# A nanobody against a DUF4352 protein

How can a binder grip a surface where acids, lysines and greasy side chains lie close together? Covering a hydrophobic group pays, but stripping water from a charged one is costly unless it finds a partner. That is the problem posed by this site on a DUF4352 domain-containing protein from Pseudomonadota. Every structure here is computed, and every change in binding is a prediction rather than a measurement.

The target: MTETGSAEGQVVEAVRSGDILTLKVRFKPIVPGKTEMVYSQITQNDYEDSFYVIAGNKKHLLLKDSNDKPLTNPKLVLKTSKDAPIAGAWQGKFPAPPKDITEVSLTIPGVETFDAIKITDR

The starting nanobody: EVQLVESGGGQVETGGSLRLSCQASGSVSEINRMAWFRQRPGKEREFVATIKLRTDRLTYGSSVKGRFTISRDNAKSTVYLQMNSLKPEDTAVYYCYAGMKGDSSWGQGTQVTVSS

Modelled complex:
């Protein structure tokens, strides 16, 4: 659930391929007619403290591209409507955890932590 | 299918307390979250409090934090909202919400009126 309760996120993809774990979230409307700015930018503090996966006892931060930009949405805005099944979507790429780790949690700013995410190997 | 029935609404003076209950029935084992929302006069429905049933994680809206407490019974089919230090701006219809994988359910609502 988002901080204002306008939408609820569902993890629709959690795929480990090589050294990369890709997570994708869809947001389902709870209360129609809302616009929620979940985050407007990613500061260095946001990157370090607000975007992570927990795998076993280890914390993994977002991977970055060659321009030092985190591999995720640079901002997240959700718009809920009565007629649309999806208020928005999010994705992020993280270092793949060891193969013996089969579940992770995901934390992103302004959203409740997603627990018990089952990994699909590819 | 999940059905939700709220109870415990009514009238109370400013500074008073009320306890709301929400009983879930039907496919209750599929519920992963219970929540309270409210709709104040002339306003849109807004978040009040939620509990994730697997972890017992609690989250509150900023306007009620410290005054309201969400809890559940040991059977995990009933959720409560203890409302303390009530204010006239807490006057609303309070709705119970249940979240399941890919689905959700709403109760019919219970009126809370806080007089000044």
């Amino acid at each position: 659930m988002t901080e204002t309760g306008s939408a609820e996120g569902q993890v629709v993809e959690a795929v480990r391929s090589g050294d990369i774990l890709t997570l994708k979230v869809r947001f389902k409307p709870i209360v129609p007619g809302k616009t929620e700015m979940v985050y407007s930018q990613i500061t260095q503090n946001d990157y370090e403290d607000s975007f992570y996966v927990i795998a076993g006892n280890k914390k993994h931060l977002l991977l970055k591209d060659s321009n030092d930009k985190p591999l995720t949405n640079p901002k997240l805005v959700l718009k809920t409507s009565k007629d649309a099944p999806i208020a928005g979507a999010w994705q992020g790429k993280f270092p793949a955890p060891p193969k013996d780790i089969t579940e992770v949690s995901l934390t992103i700013p302004g959203v409740e932590t997603f627990d018990a995410i089952k990994i699909t190997d590819r | 299918e999940v059905q939700l029935v709220e109870s415990g609404g009514g009238q109370v003076e400013t500074g008073g307390s009320l306890r709301l209950s929400c009983q879930a029935s039907g496919s209750v084992s599929e519920i992963n979250r219970m929540a309270w929302f409210r709709q104040r006069p002339g306003k849109e429905r807004e978040f009040v409090a939620t509990i994730k049933l697997r972890t017992d994680r609690l989250t509150y809206g900023s306007s009620v934090k410290g005054r309201f407490t969400i809890s559940r019974d040991n059977a995990k089919s009933t959720v409560y909202l203890q409302m303390n230090s009530l204010k006239p701006e807490d006057t609303a219809v309070y709705y119970c919400y249940a979240g399941m994988k890919g689905d959700s359910s709403w109760g019919q609502g219970t009126q809370v009126t806080v007089s000044s």

Residues are numbered sequentially along each chain, without an antibody numbering scheme. Each round makes a substitution in the binder and compares it with the incumbent, the best design so far.

## CDR2 and CDR1

What happens when K52T shortens a lysine in CDR2? The modelled interface deteriorates sharply. K52 lies against the target's E112 and hydrogen-bonds to the backbone of its T113, whereas the variant has no reliable placement. Threonine probably lacks the reach and charge to serve this acidic area.

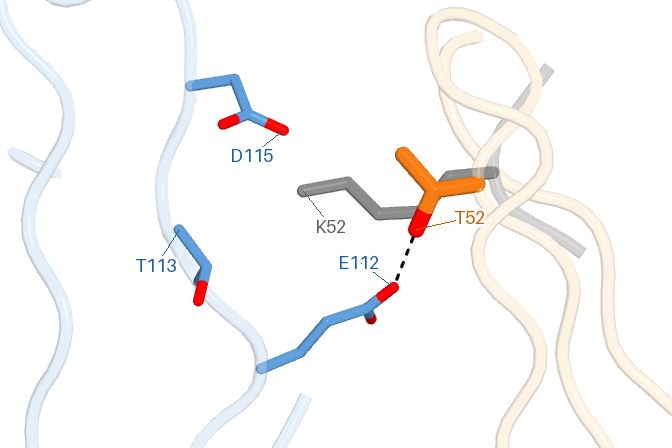
K52T near target E112, T113 and D115, with the old side chain gray, the new one orange and target residues blue. The close-ups each come from a single predicted structure, whose polar contacts are dashed; some don't hold up in repeat predictions, and the text doesn't count them.

And T50L, in the same loop? Here too the modelled interface deteriorates badly. T50 only grazes the target's M1 and E112, yet with leucine the complex cannot be placed with confidence. A lightly touching residue may still have little room to grow.

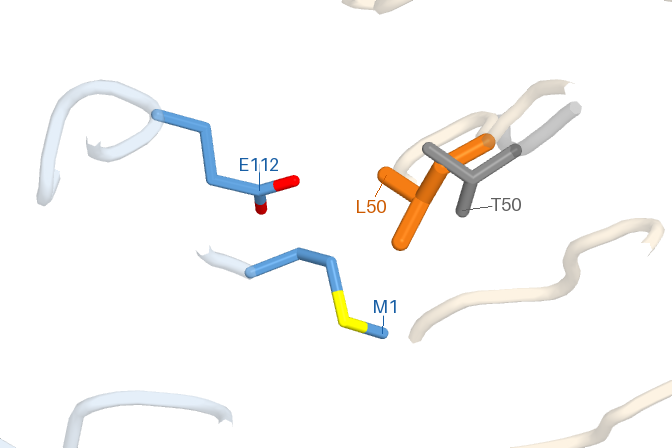
T50L with target M1 and E112.

What if K52G removes that lysine's side chain altogether? The modelled interface deteriorates greatly, and no trustworthy pose emerges. Glycine has nothing to lay against target E112 or extend toward T113, which again suggests that the long side chain matters.

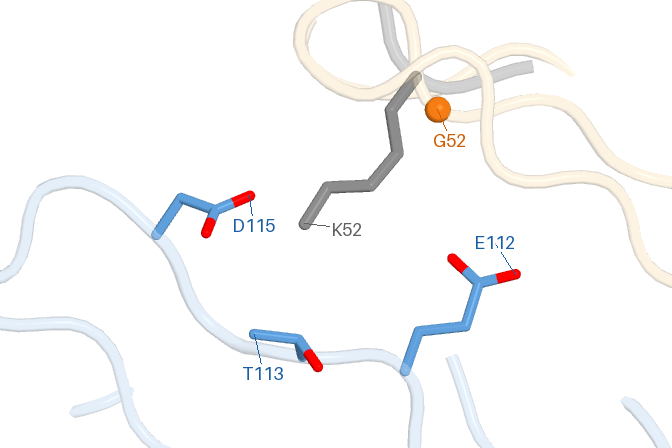
K52G with target E112, T113 and D115.

How does R33H fare in CDR1? It brings a steep deterioration in the modelled interface. R33 rests on the target's M1 and E8 and forms salt bridges with E8 and E112. Histidine, shorter and mostly neutral, presumably cannot span those acids, and the pose becomes uncertain.

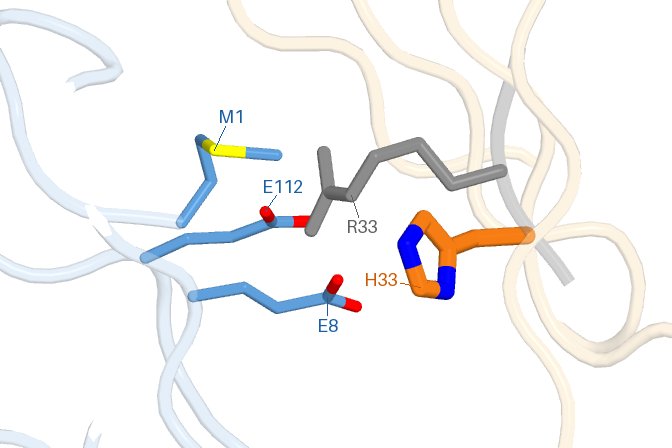
R33H with target M1, E8 and E112.

## CDR3 and the middle of the binding face

What does the charge reversal D103K do in CDR3? The modelled interface deteriorates, though less drastically. D103 hydrogen-bonds to the target's K28 through backbone, and the variant has no dependable pose. Such a bond need not depend on the side chain, so repulsion between the lysines is a plausible cause.

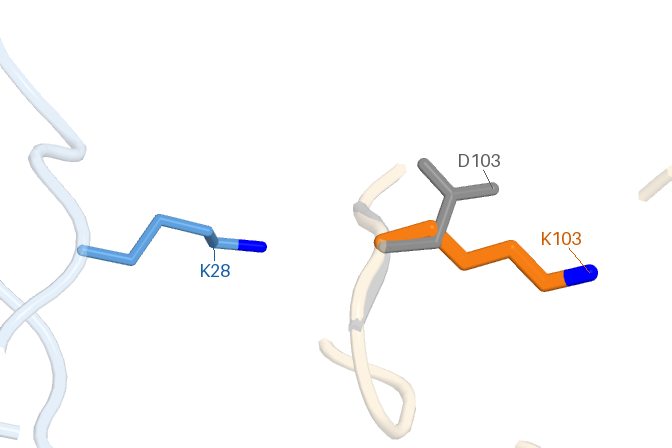
D103K with target K28.

Back in CDR1, what about R33F? The modelled interface deteriorates severely, leaving no convincing pose. Phenylalanine could in principle cover target M1, but it offers no charge to replace the arginine's pairing with E8 and E112.

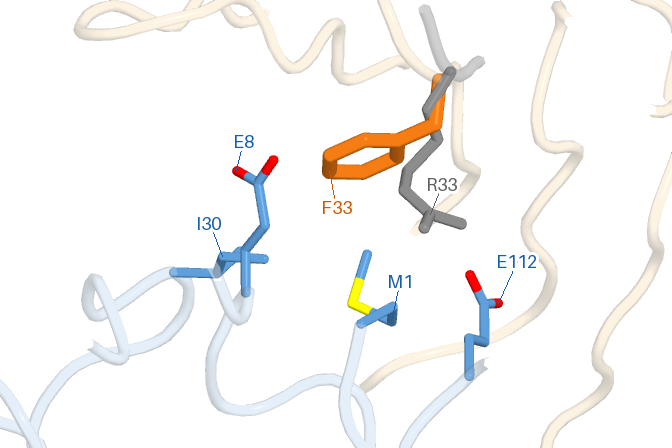
R33F with target M1, E8, I30 and E112.

What comes of G102D in CDR3? The modelled interface improves greatly, and this variant becomes the incumbent. The glycine brushes the target's Q10 and K28, while the aspartate brushes only K28, with no salt bridge.

The larger changes lie elsewhere. Binder M100 and K101 gain backbone hydrogen bonds to target K28 and Q10 respectively, and binder R57 settles against E112, although F37 loses its packing on target M1. Replacing a flexible glycine may steady the loop in a useful shape, and a negative charge may suit the nearby lysine.

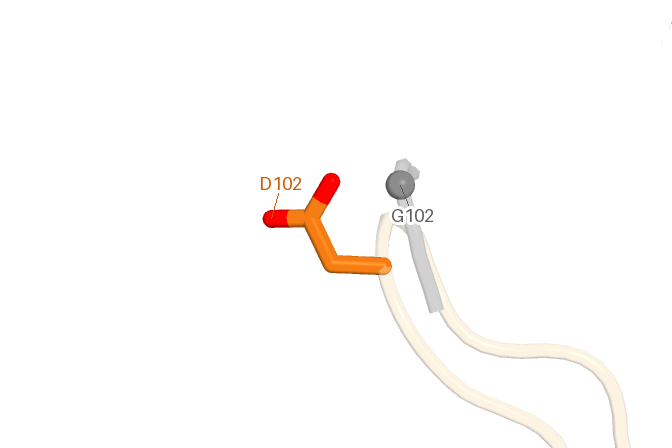
G102D, with no target residue close enough to be drawn.

With D102 in place, how does T50F do in CDR2? The modelled interface deteriorates heavily. In this incumbent, T50 sits against the target's M1. Phenylalanine gives no credible pose, perhaps because its ring, like leucine, needs more space than there is.

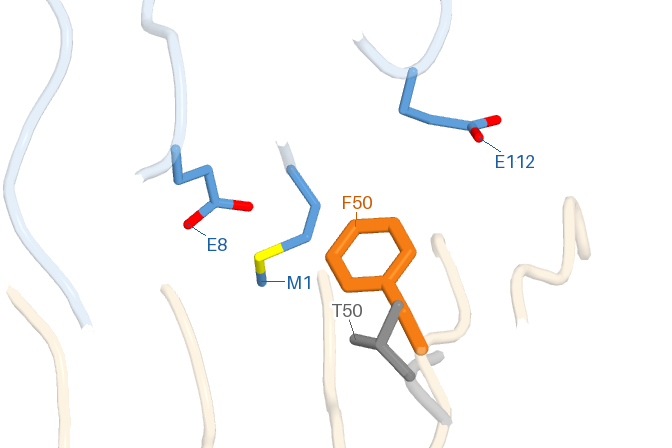
T50F with target M1, E8 and E112.

What follows from Y97M at the base of CDR3? A large deterioration in the modelled interface. Y97 packs against the target's I30, but methionine only skims I30 and M1, and new packing of binder R57 on target T113 does not compensate. A broad, rigid ring seems to cover the isoleucine better than a flexible chain.

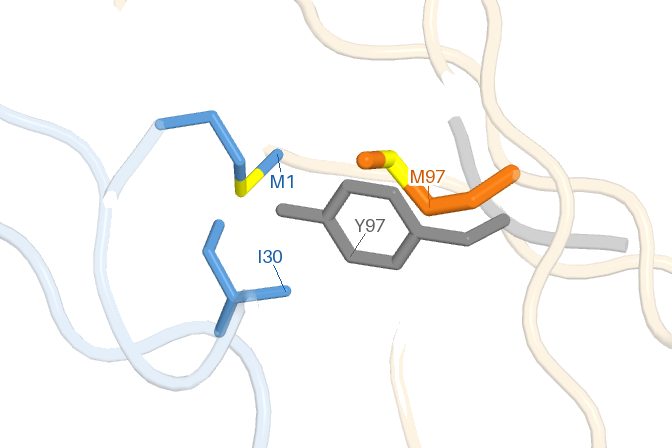
Y97M with target M1 and I30.

And Y97V, with its branched side chain? The modelled interface again deteriorates markedly, this time without a reliable pose. Valine is probably too short to reach target I30 as tyrosine does. Being hydrophobic is apparently not enough here.

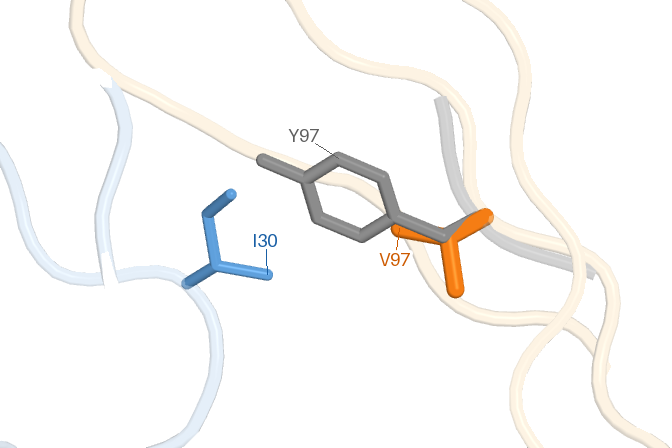
Y97V laid onto the earlier design's pose, with target I30.

## Around the three loops

Does K52G behave differently now that D102 is present? No, the modelled interface still deteriorates sharply. The incumbent's K52 both packs and forms a salt bridge with target E112, while glycine keeps no steady contact. Binder T55 gains packing on target D115, but W106 loses it on V31. The loss of a charged partner for E112 is a likely cause.

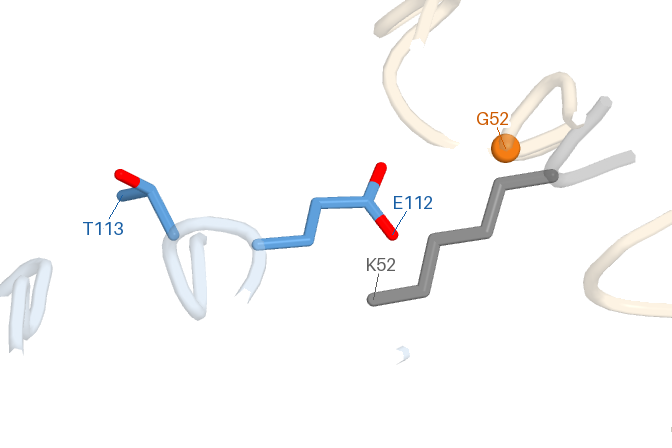
K52G with target E112 and T113.

What does R54A do in CDR2? The modelled interface improves, and the new incumbent carries G102D+R54A. Neither the arginine nor the alanine touches the target consistently, so contacts do not explain the gain. An effect on loop shape or overall charge is possible.

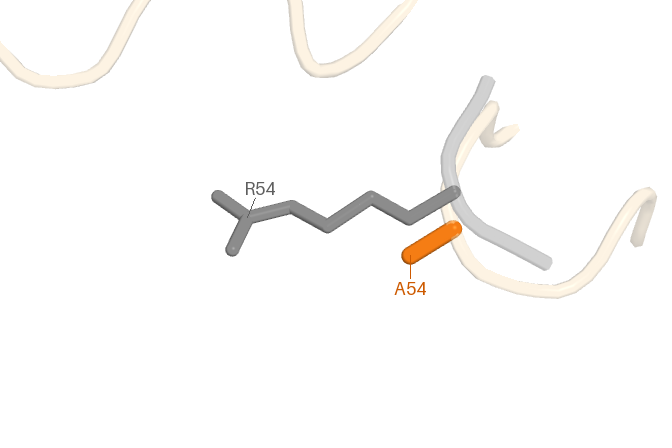
R54A, with no target residue close enough to be drawn.

How about R33Y in CDR1? The modelled interface deteriorates by a wide margin, and the placement is unreliable. Tyrosine's hydroxyl can donate a hydrogen bond, but a neutral ring seems a poor replacement for arginine's salt bridges to target E8 and E112.

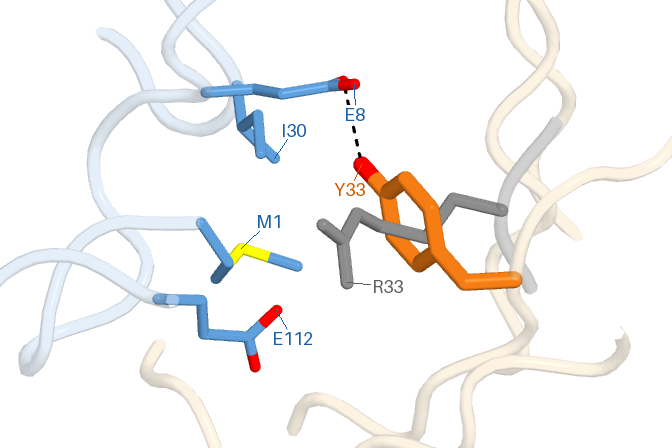
R33Y with target M1, E8, I30 and E112.

What happens when K101P puts a proline into CDR3? The modelled interface holds about level, and the incumbent stays. K101 makes backbone hydrogen bonds to the target's Q10 and K28, and proline keeps the one to Q10. The lysine side chain appears dispensable, and proline's rigidity may offset the lost bond.

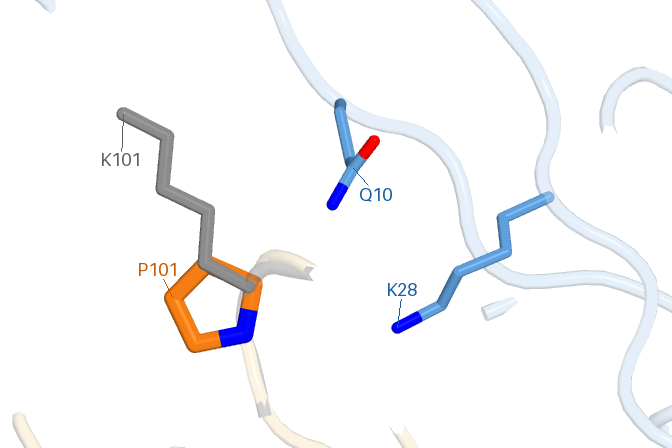
K101P with target Q10 and K28.

What does the small, polar residue of R33S achieve? The modelled interface deteriorates greatly. Serine hydrogen-bonds to target E8, but the arginine's salt bridges to E8 and E112 and its packing on M1 and E8 are gone. Binder K52 picks up a salt bridge with E112, and R57 shifts its packing from E112 to target T113, without rescuing the design. All the replacements tried at position 33 point to a need for length and positive charge together.

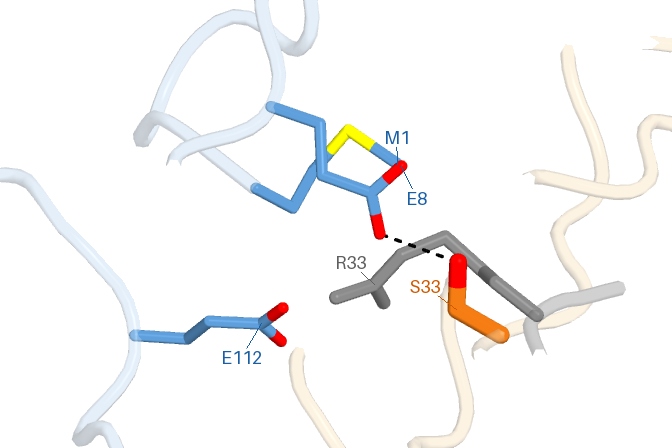
R33S with target M1, E8 and E112.

## Along CDR2

What about adding a positive charge with T50K? The modelled interface deteriorates steeply. The threonine's packing on target M1 gives way to an uncertain pose, even though acids lie nearby. Leucine, phenylalanine and lysine differ in chemistry but are all larger than threonine, so crowding is the simplest inference.

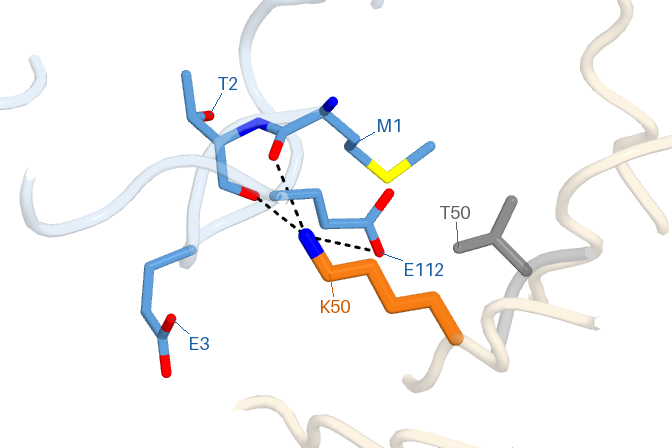
T50K with target M1, T2, E3 and E112.

And T55V, which trades a hydroxyl for a methyl? The modelled interface improves, making this variant the incumbent. Threonine and valine alike only brush the target's D115. Around them, binder K52 gains packing on target E112 and a salt bridge with D115, and R57 gains a salt bridge with E112, while binder T59 loses its hydrogen bond to E112. Valine may help indirectly, by positioning the loop so that its basic residues meet the acids more fully.

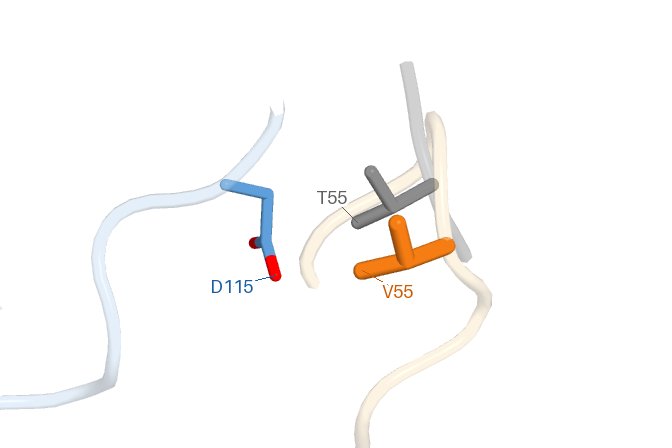
T55V with target D115.

## What the target asks of a binder

The best design overall carries R54A+T55V+G102D. Its modelled interface is far better than that of the starting nanobody and is predicted with confidence.

Its sequence: EVQLVESGGGQVETGGSLRLSCQASGSVSEINRMAWFRQRPGKEREFVATIKLAVDRLTYGSSVKGRFTISRDNAKSTVYLQMNSLKPEDTAVYYCYAGMKDDSSWGQGTQVTVSS

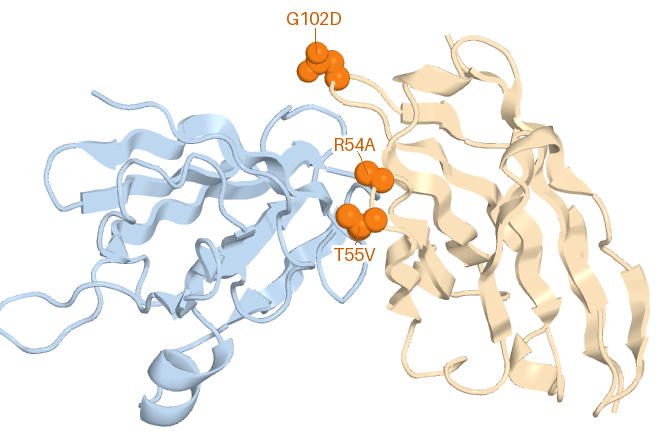
The whole final complex, with the target pale blue, the binder pale orange and the side chains that differ from the start as orange spheres.

The predictions favor long, positively charged side chains facing the target's acids. Binder R33 pairs with E8 and E112, K52 packs on E112 and pairs with D115, and R57 pairs with E112 and D115 while hydrogen-bonding to the backbone of T113. Shorter or neutral replacements at 33 and 52 are best avoided, while R57 is untested.

Over the hydrophobic patch, the predictions favor aromatic cover. Binder Y97 lies on target I30, where methionine and valine serve poorly. The untested framework residues F37, F47 and W106 together cover target M1, T4, G5, I30 and V31. Binder position 50, against M1, does best as the small threonine, so avoid bulk there.

Near the target's K28, the predictions favor aspartate at binder positions 102 and 103, disfavor lysine at 103 and tolerate proline at 101, where the contact is through backbone. The target's K34 is met by a salt bridge from binder E44 and a backbone hydrogen bond from R45, both also untested. The modelled gains all come from positions that touch the target lightly or not at all, so the approach favored is to keep the central contacts and adjust the loops around them.